# Shaping a minibinder against transaldolase

The binder covers a largely helical patch on transaldolase from Eubacteriales, where nonpolar side chains lie among lysines and acidic residues, with loops alongside.

Target sequence: MDIYLDSANYEKITEYVEAYNIKGVTSNPTIIVKDKADILKLVEIVPKHKDLFVQVISDEVEGIITETKKLMSLSNNIIVKIPASPNGLKAIKLLKDEGIKTLATGIYSVQQAIMAANCGAAYVAPYVNRICDLEIDGVKAALEIQKTFRTNNTDCKVLAASFKNMMQVKELMINGIDAVTVSVDLMEKLIHNKNTDYAVKDFVTAWKNYTGNDTLCL

Starting minibinder, 70 residues: SVDYAALSDEEVIAAFKRLVENDDEADSPKAQALVKEAVEAYRHHPEFMERELGGDPNYQGLKSLVELLS

Computed backbone of the complex, before any changes:
């Protein structure tokens, strides 16, 4: 299972991606704007052995293809995200015919994911919490997509996105989802636990009280 | 269809403000639509956007998207 950071925050990317063996970074236009990011700087700071997902803006087939090739020219570790609209699916198919790996994003149903994979997407990104906003079980939908791909020997990975809480992420992880991408706030909850911090503090305190030292001093 | 070339200066600034003031989650359809609207406004009014917003930190992401993907 691969874990991605869904952010364009340079400081958090630099802090987390190498140190915790994060597979890479995912972005979208809204994240780029909210994090006040420069895409060229983002390309510079993400390690070249890590994946960098960047989303196209155009909703026209030719524009999507042009933007994809422009983004790919920046670095070999870029994988382009394309919304799974009718034109997005056409563009994914044309790019697959050229041997170009893409991610189909904005997936809201199992059927849409199947069609994106049929068009040659290497990844599909179900919007787990946004599916839940439609009163559909988004965690179940993401797992059903992956089960379908496994059952049919489909060469496409599920990179689950759009999470409101750790419960959604945990349920996917324990059921063996291919990949998740999580916000900085959720990444910090994967790394930190207050009870672990308290236990560590108590162990150090107990050791100090017994030995007079705050290290093993062997 | 919106004729982005015909937007007034006020309408171009309004598109930017709607984007910056939006607090919806990044994966929302509304947030994505606001980005597309602002990108299209910029594509048709680049000198105005650069002159009026070039020093605003909130403009950096929009500028990057348009300049790279145009």
């Amino acid at each position: 299972m691969d874990i991605y950071l869904d952010s364009a925050n340079y400081e958090k990317i630099t802090e987390y991606v190498e140190a915790y063996n994060i597979k890479g970074v995912t972005s979208n236009p809204t994240i780029i704007v909210k994090d006040k990011a420069d895409i060229l700087k983002l390309v510079e700071i993400v390690p070249k052995h890590k994946d960098l997902f960047v989303q196209v803006i155009s909703d026209e087939v030719e524009g999507i293809i042009t933007e994809t090739k422009k983004l790919m020219s920046l670095s070999n570790n870029i994988i382009v995200k394309i919304p799974a609209s009718p034109n997005g699916l056409k563009a994914i198919k044309l790019l697959k015919d050229e041997g170009i790996k893409t991610l189909a994003t904005g997936i809201y149903s199992v059927q849409q994911a199947i069609m994106a994979a049929n068009c040659g997407a290497a990844y599909v990104a179900p919007y787990v919490n946004r599916i839940c906003d439609l009163e559909i079980d988004g965690v179940k939908a993401a797992l059903e997509i992956q089960k379908t791909f496994r059952t049919n020997n489909t060469d496409c990975k599920v990179l689950a996105a759009s999470f409101k809480n750790m419960m959604q992420v945990k349920e996917l992880m324990i059921n063996g989802i291919d990949a998740v991408t999580v916000s900085v706030d959720l990444m910090e909850k994967l790394i930190h636990n207050k009870n672990t911090d308290y236990a560590v503090k108590d162990f150090v305190t107990a050791w100090k009280n017994y030995t007079g030292n705050d290290t093993l001093c062997l | 269809s919106v004729d982005y070339a015909a937007l007034s200066d006020e309408e171009v600034i309004a598109a930017f403000k709607r984007l910056v003031e939006n607090d919806d989650e990044a994966d929302s359809p509304k947030a994505q639509a606001l980005v597309k609207e602002a990108v299209e406004a910029y594509r048709h009014h680049p000198e105005f956007m650069e002159r009026e917003l070039g020093g605003d930190p909130n403009y950096q992401g929009l500028k990057s998207l348009v300049e790279l993907l145009s």

Every structure here, like every gain, loss or neutral effect, is a computational estimate rather than a measurement. Each mutant carries a swap in the binder and is compared with the parent sequence, meaning the best design so far.

## Mutant 1

Problem: Would p.Leu62Ala be worth keeping for binding purposes?

Solution: No, predicted binding declines. Leucine and alanine at this helix 4 position both only graze target Val33, and binder Leu68 even gains contact with target Leu71, so the contacts do not explain the loss.

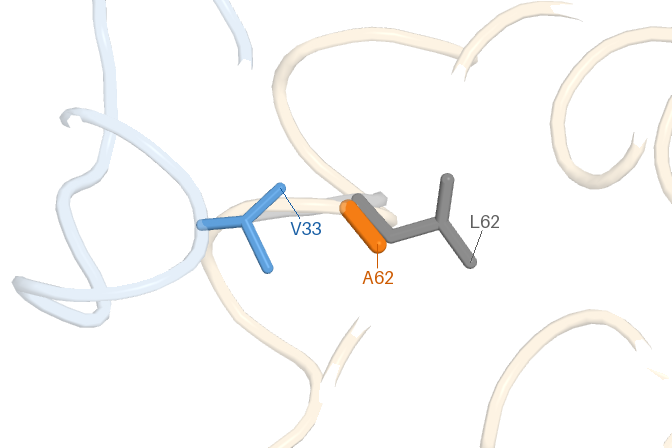
The p.Leu62Ala swap beside target Val33, with the old side chain gray, the new one orange and the target blue. Here and below, any dashes link polar atoms that lie close in one sampled model; some don't hold up in repeat predictions, and the text doesn't count them.

## Mutant 2

Problem: Briefly, what does p.Leu65Gly do to binding?

Solution: It severely impairs predicted binding. Binder Leu65, in helix 4, rests against target Pro29 and Ile32; with glycine, the binder cannot be placed reliably. Glycine removes the nonpolar side chain and may also loosen the helix.

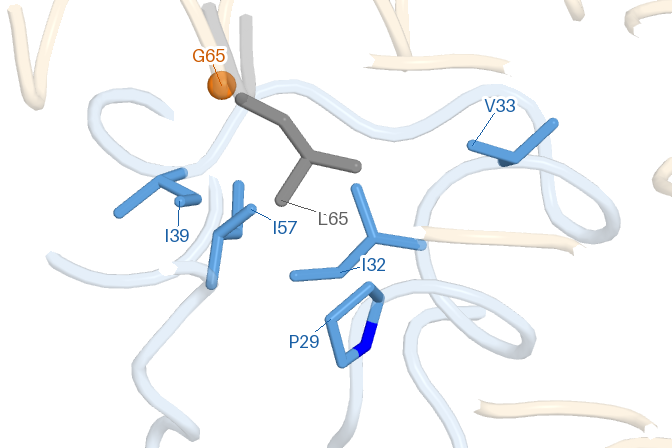
The p.Leu65Gly swap with target Pro29, Ile32, Val33, Ile39 and Ile57.

## Mutant 3

Problem: Might the p.Asn22Ser mutant be expected to bind more poorly?

Solution: No, it is predicted to bind better, and it becomes the parent sequence. In this binder loop, asparagine only brushes target Lys34, whereas serine makes a backbone hydrogen bond to it. Binder Ala26 loses its backbone hydrogen bond to target Thr30, suggesting that the loop settles differently around the smaller residue.

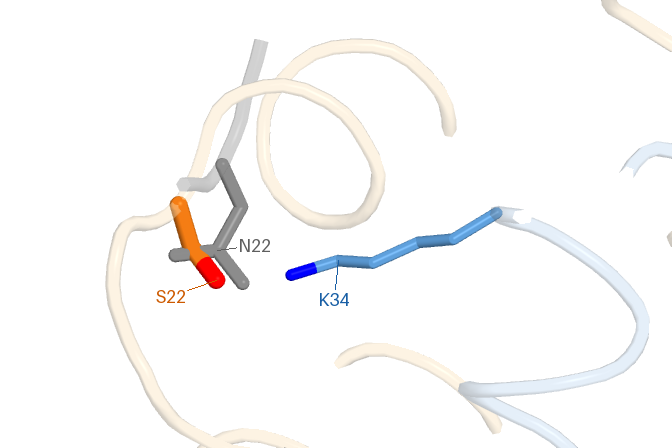
The p.Asn22Ser swap beside target Lys34.

## Mutant 4

Problem: Before p.Gly61Ala goes on the order sheet, does it hurt binding?

Solution: No, it greatly helps predicted binding and is carried forward. Glycine in helix 4 scarcely reaches the target, while alanine's methyl group sits against target Val33 and Lys36. Binder Pro57 now meets target Lys36, and binder Asn58 hydrogen-bonds to the target backbone at Val33 and Lys34, although some packing on target Asp38 and Arg130 is lost. Alanine probably fills a small gap and steadies the helix.

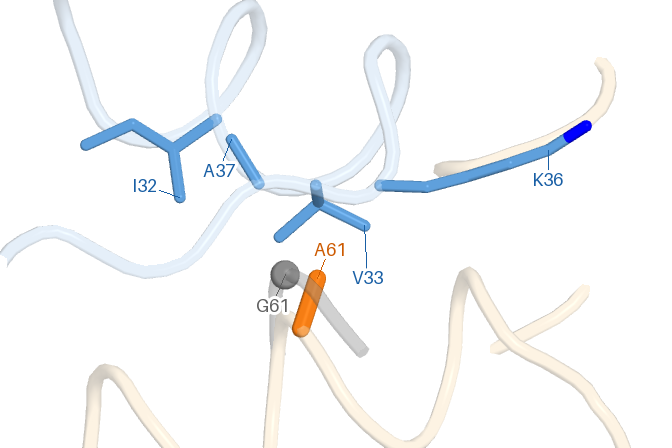
The p.Gly61Ala swap with target Ile32, Val33, Lys36 and Ala37.

## Mutant 5

Problem: If p.Ser70Glu were adopted, would it be worth keeping?

Solution: Not especially; predicted binding barely changes, so serine stays. The binder's terminal serine makes a backbone hydrogen bond to target Lys70, while glutamate finds no lasting partner despite its complementary charge. The chain end may be too mobile to contribute much.

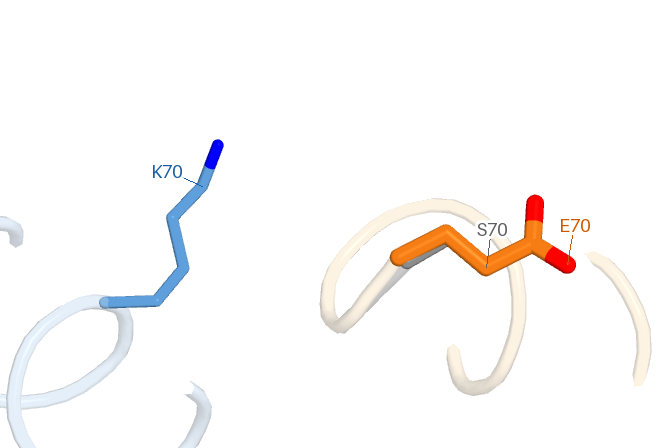
The p.Ser70Glu swap beside target Lys70.

## Mutant 6

Problem: In short, how does p.Val35Trp affect binding?

Solution: It impairs modelled binding. Valine in helix 2 contacts target Pro29 and Thr30; tryptophan keeps the former and reaches target Val33 and Ile57. However, binder Leu19 loses target Val33, and binder Lys36 loses its salt bridge to target Asp59. The bulky ring may push its neighbours out of place.

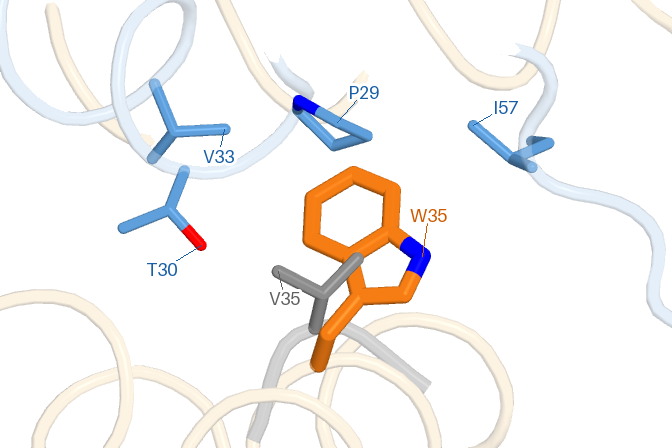
The p.Val35Trp swap with target Pro29, Thr30, Val33 and Ile57.

## Mutant 7

Problem: Might p.Arg43Ile weaken binding?

Solution: Yes, much poorer binding is expected. Arg43, in binder helix 2, forms a salt bridge with target Glu67 in the starting design but only skirts target Ile57 and Glu67 in the parent sequence. Isoleucine yields no dependable bound arrangement. Losing a positive charge near the glutamate may matter, though such light contacts do not explain so large a drop.

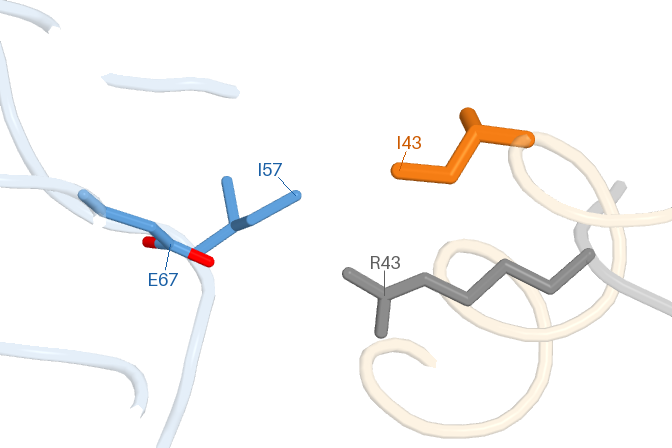
The p.Arg43Ile mutant laid onto the earlier design's pose, with target Ile57 and Glu67.

## Mutant 8

Problem: Before ordering p.Ala26Asn, should we expect binding to suffer?

Solution: No, the prediction is essentially neutral, and alanine stays. Both residues in this binder loop lie against target Thr30 and Ile31. Asparagine adds backbone hydrogen bonds to target Asn28 and Thr30, which perhaps only repay the cost of displacing water.

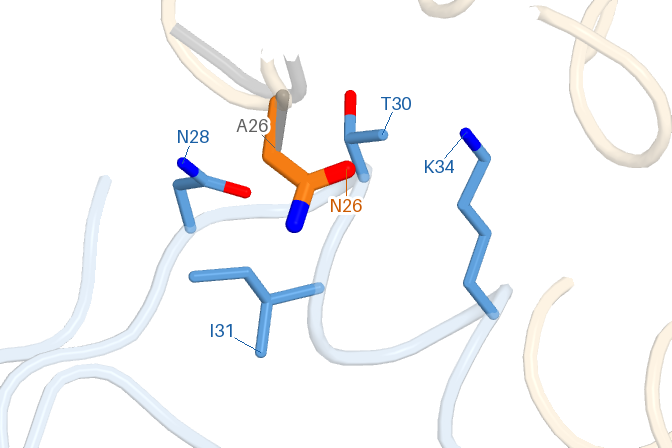
The p.Ala26Asn swap with target Asn28, Thr30, Ile31 and Lys34.

## Mutant 9

Problem: Would p.Pro29Phe earn a place in the binder?

Solution: Not especially; computed binding hardly moves. Binder Pro29, in helix 2, only grazes target Tyr108, while phenylalanine settles against it. This added aromatic contact appears to contribute little.

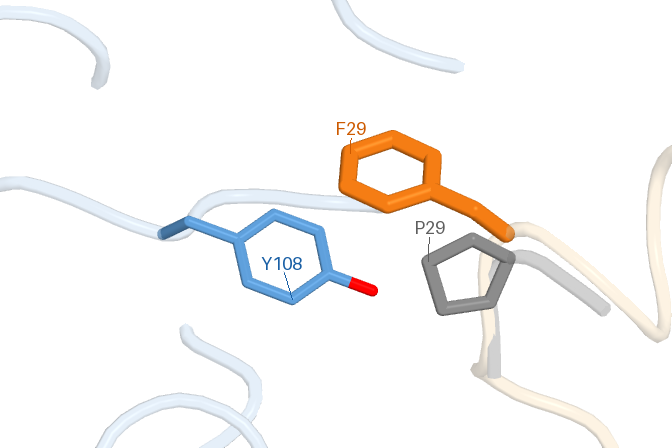
The p.Pro29Phe swap beside target Tyr108.

## Mutant 10

Problem: Briefly, what does p.Asp27Met mean for binding?

Solution: Little effect is predicted, and aspartate remains. From its binder loop, Asp27 contacts target Tyr127 and Ser162, hydrogen-bonding to the serine. Methionine trades that bond for a backbone hydrogen bond to target Tyr108 and extra packing on target Ala161, while binder Ala26 loses target Ile31. The gains and losses may cancel.

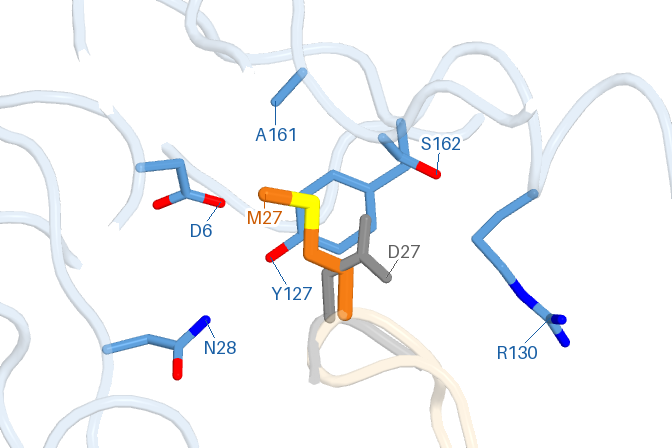
The p.Asp27Met swap with target Asp6, Asn28, Tyr127, Arg130, Ala161 and Ser162.

## Mutant 11

Problem: Should we expect poorer binding from p.Val35Leu?

Solution: No, better binding is expected, and leucine joins the parent sequence. This helix 2 position keeps target Pro29 and gives up target Thr30, while binder Asp27 regains packing against target Arg130. Leucine may seat the helix better without tryptophan's bulk, though its own contacts do not explain the gain.

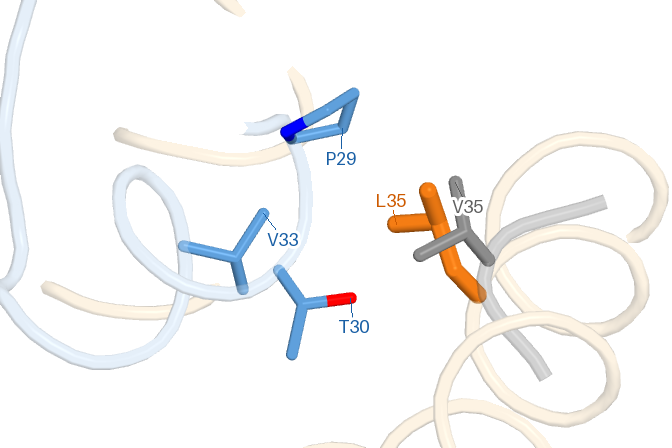
The p.Val35Leu swap with target Pro29, Thr30 and Val33.

## Mutant 12

Problem: Before p.Asn58His is ordered, does it harm binding?

Solution: No, it is modelled as essentially neutral, so asparagine stays. Histidine in helix 4 preserves the contact with target Lys36 and the hydrogen bond to the backbone of target Lys34. It loses the bond to target Val33 but leans against target Val33 and Lys34, which plausibly compensates.

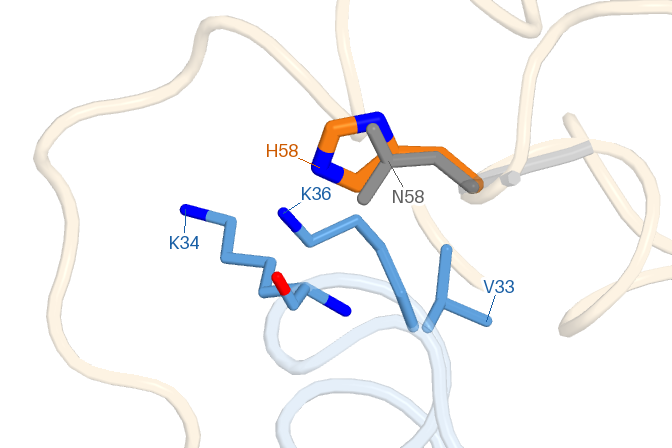
The p.Asn58His swap with target Val33, Lys34 and Lys36.

## Mutant 13

Problem: If adopted, would p.Leu65Ser be worth retaining?

Solution: No, predicted binding declines. Leucine in helix 4 covers target Pro29, whereas serine only skims target Ile32, Ile39 and Ile57. Binder Leu68 also loses target Leu74, although binder Ser64 gains a hydrogen bond to target Asp38. A small polar side chain seems poorly suited to this nonpolar patch.

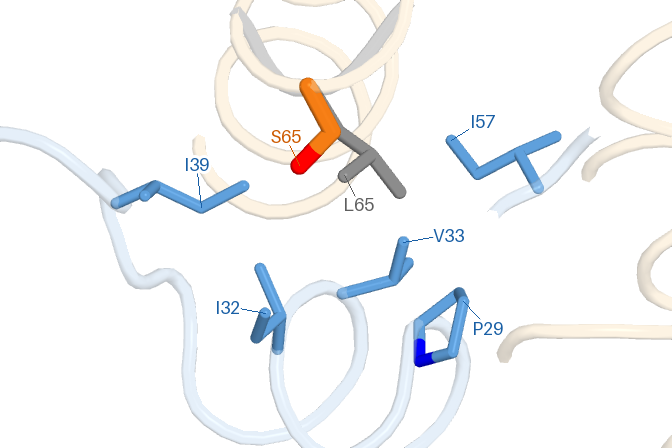
The p.Leu65Ser swap with target Pro29, Ile32, Val33, Ile39 and Ile57.

## Mutant 14

Problem: In brief, does p.Pro57Glu change binding?

Solution: Hardly at all in the prediction, so proline stays. Both residues reach target Lys36 from helix 4, and glutamate adds a salt bridge to it. Competition from water may leave that charge pair with little net benefit.

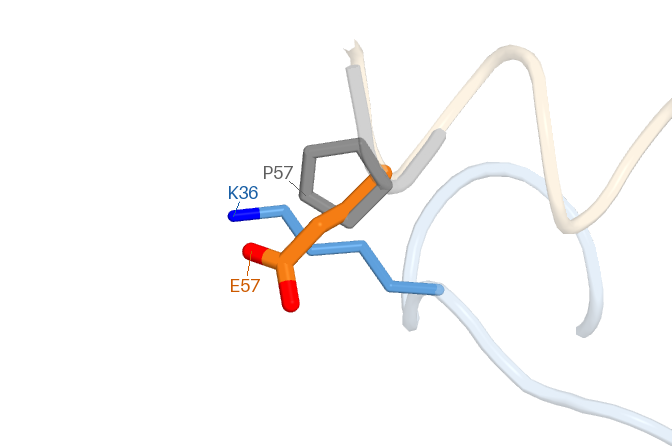
The p.Pro57Glu swap beside target Lys36.

## Mutant 15

Problem: Might the p.Pro29Asn mutant bind less well?

Solution: No, similar binding is expected, and the parent sequence stands. Proline in helix 2 lies at the fringe of target Tyr108 and Arg130, and asparagine brushes only the tyrosine. Together with the phenylalanine result, this suggests a tolerant position.

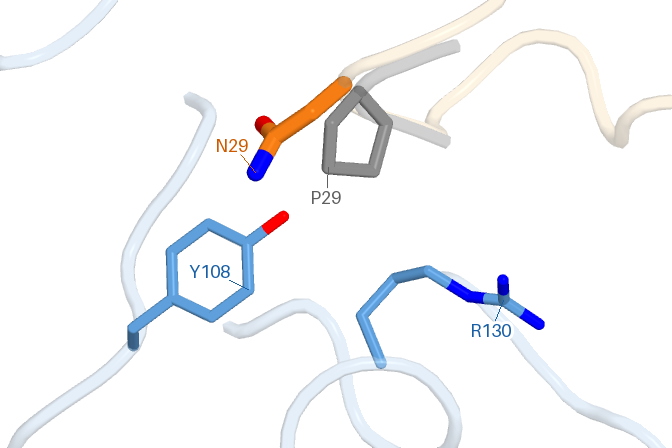
The p.Pro29Asn swap with target Tyr108 and Arg130.

## Mutant 16

Problem: Before p.Ala61Gly goes on the order sheet, does it cost any binding?

Solution: Yes, predicted binding suffers greatly. Removing the methyl group from helix 4 undoes its packing against target Val33 and Lys36, and binder Asp27 loses packing on target Ser162. Binder Ser64 gains contacts with target Asp38 and Ile39, apparently too little to compensate. The reversal supports the result of mutant 4.

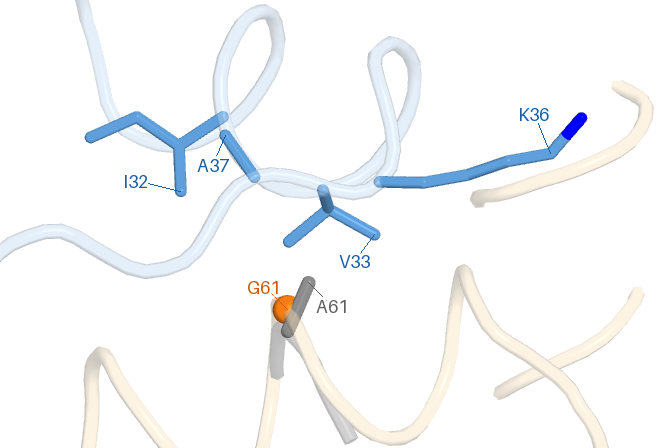
The p.Ala61Gly swap with target Ile32, Val33, Lys36 and Ala37.

## Mutant 17

Problem: Would p.Leu35Ile be worth adopting?

Solution: Not especially; predicted binding barely changes, and leucine stays. Both isomers rest on target Pro29 from helix 2, suggesting that size and nonpolar character matter more here than where the side chain branches.

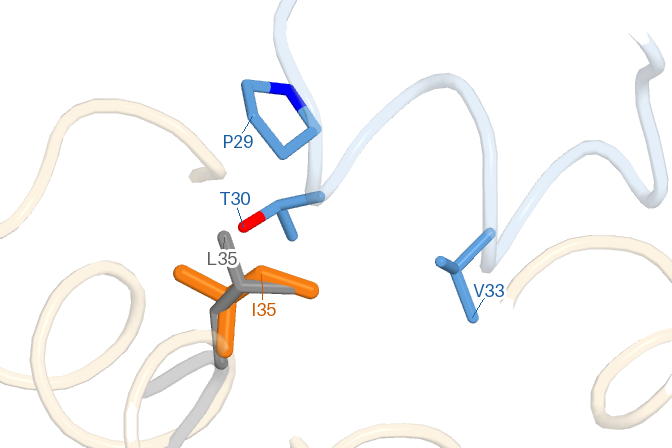
The p.Leu35Ile swap with target Pro29, Thr30 and Val33.

## Mutant 18

Problem: Briefly, how does binding fare with p.Ala61Ile?

Solution: It falls sharply in the prediction. Isoleucine keeps alanine's contacts with target Val33 and Lys36 and adds target Ile32, Ala37 and Asp38. Binder Leu65 gains target Ile39, while binder Asp27 loses packing on target Arg130. Despite touching more, the larger side chain probably crowds the place where helix 4 approaches the target.

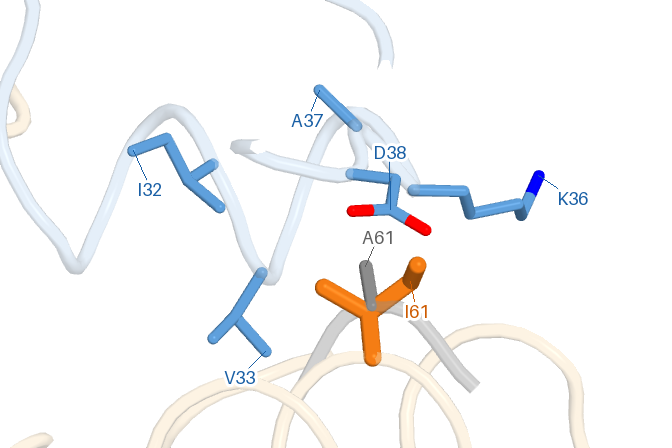
The p.Ala61Ile swap with target Ile32, Val33, Lys36, Ala37 and Asp38.

## What this target wants

The best design is mutant 11, carrying p.Asn22Ser + p.Val35Leu + p.Gly61Ala. It is predicted to bind far better than the start, and its interface is modelled with confidence.

Final sequence: SVDYAALSDEEVIAAFKRLVESDDEADSPKAQALLKEAVEAYRHHPEFMERELGGDPNYQALKSLVELLS

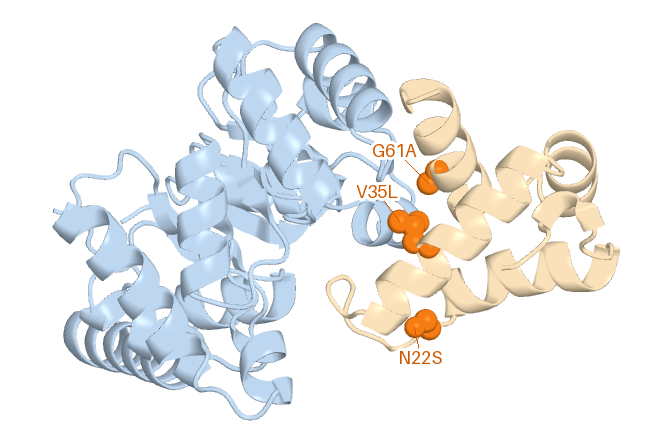
The final complex, with the target pale blue, the binder pale orange and side chains that differ from the start as orange spheres.

The predictions favor a closely fitted nonpolar interface around target Pro29 and Val33. On the binder, that means alanine at 61, leucine at 62 and 65, and leucine or isoleucine at 35. They also favor serine at loop position 22 and keeping Arg43. Binder Leu19, Leu68 and Leu69 supply further nonpolar contacts, though no swap tests them.

The predictions argue against glycine or isoleucine at binder position 61, tryptophan at 35, isoleucine at 43 and small residues at 62 or 65. Binder positions 26, 27, 29, 57, 58 and 70 tolerate the swaps tried, but the extra hydrogen bonds, salt bridge and aromatic contact bring no clear gain. On this surface, the predictions favor side chains of fitting size over simply adding contacts.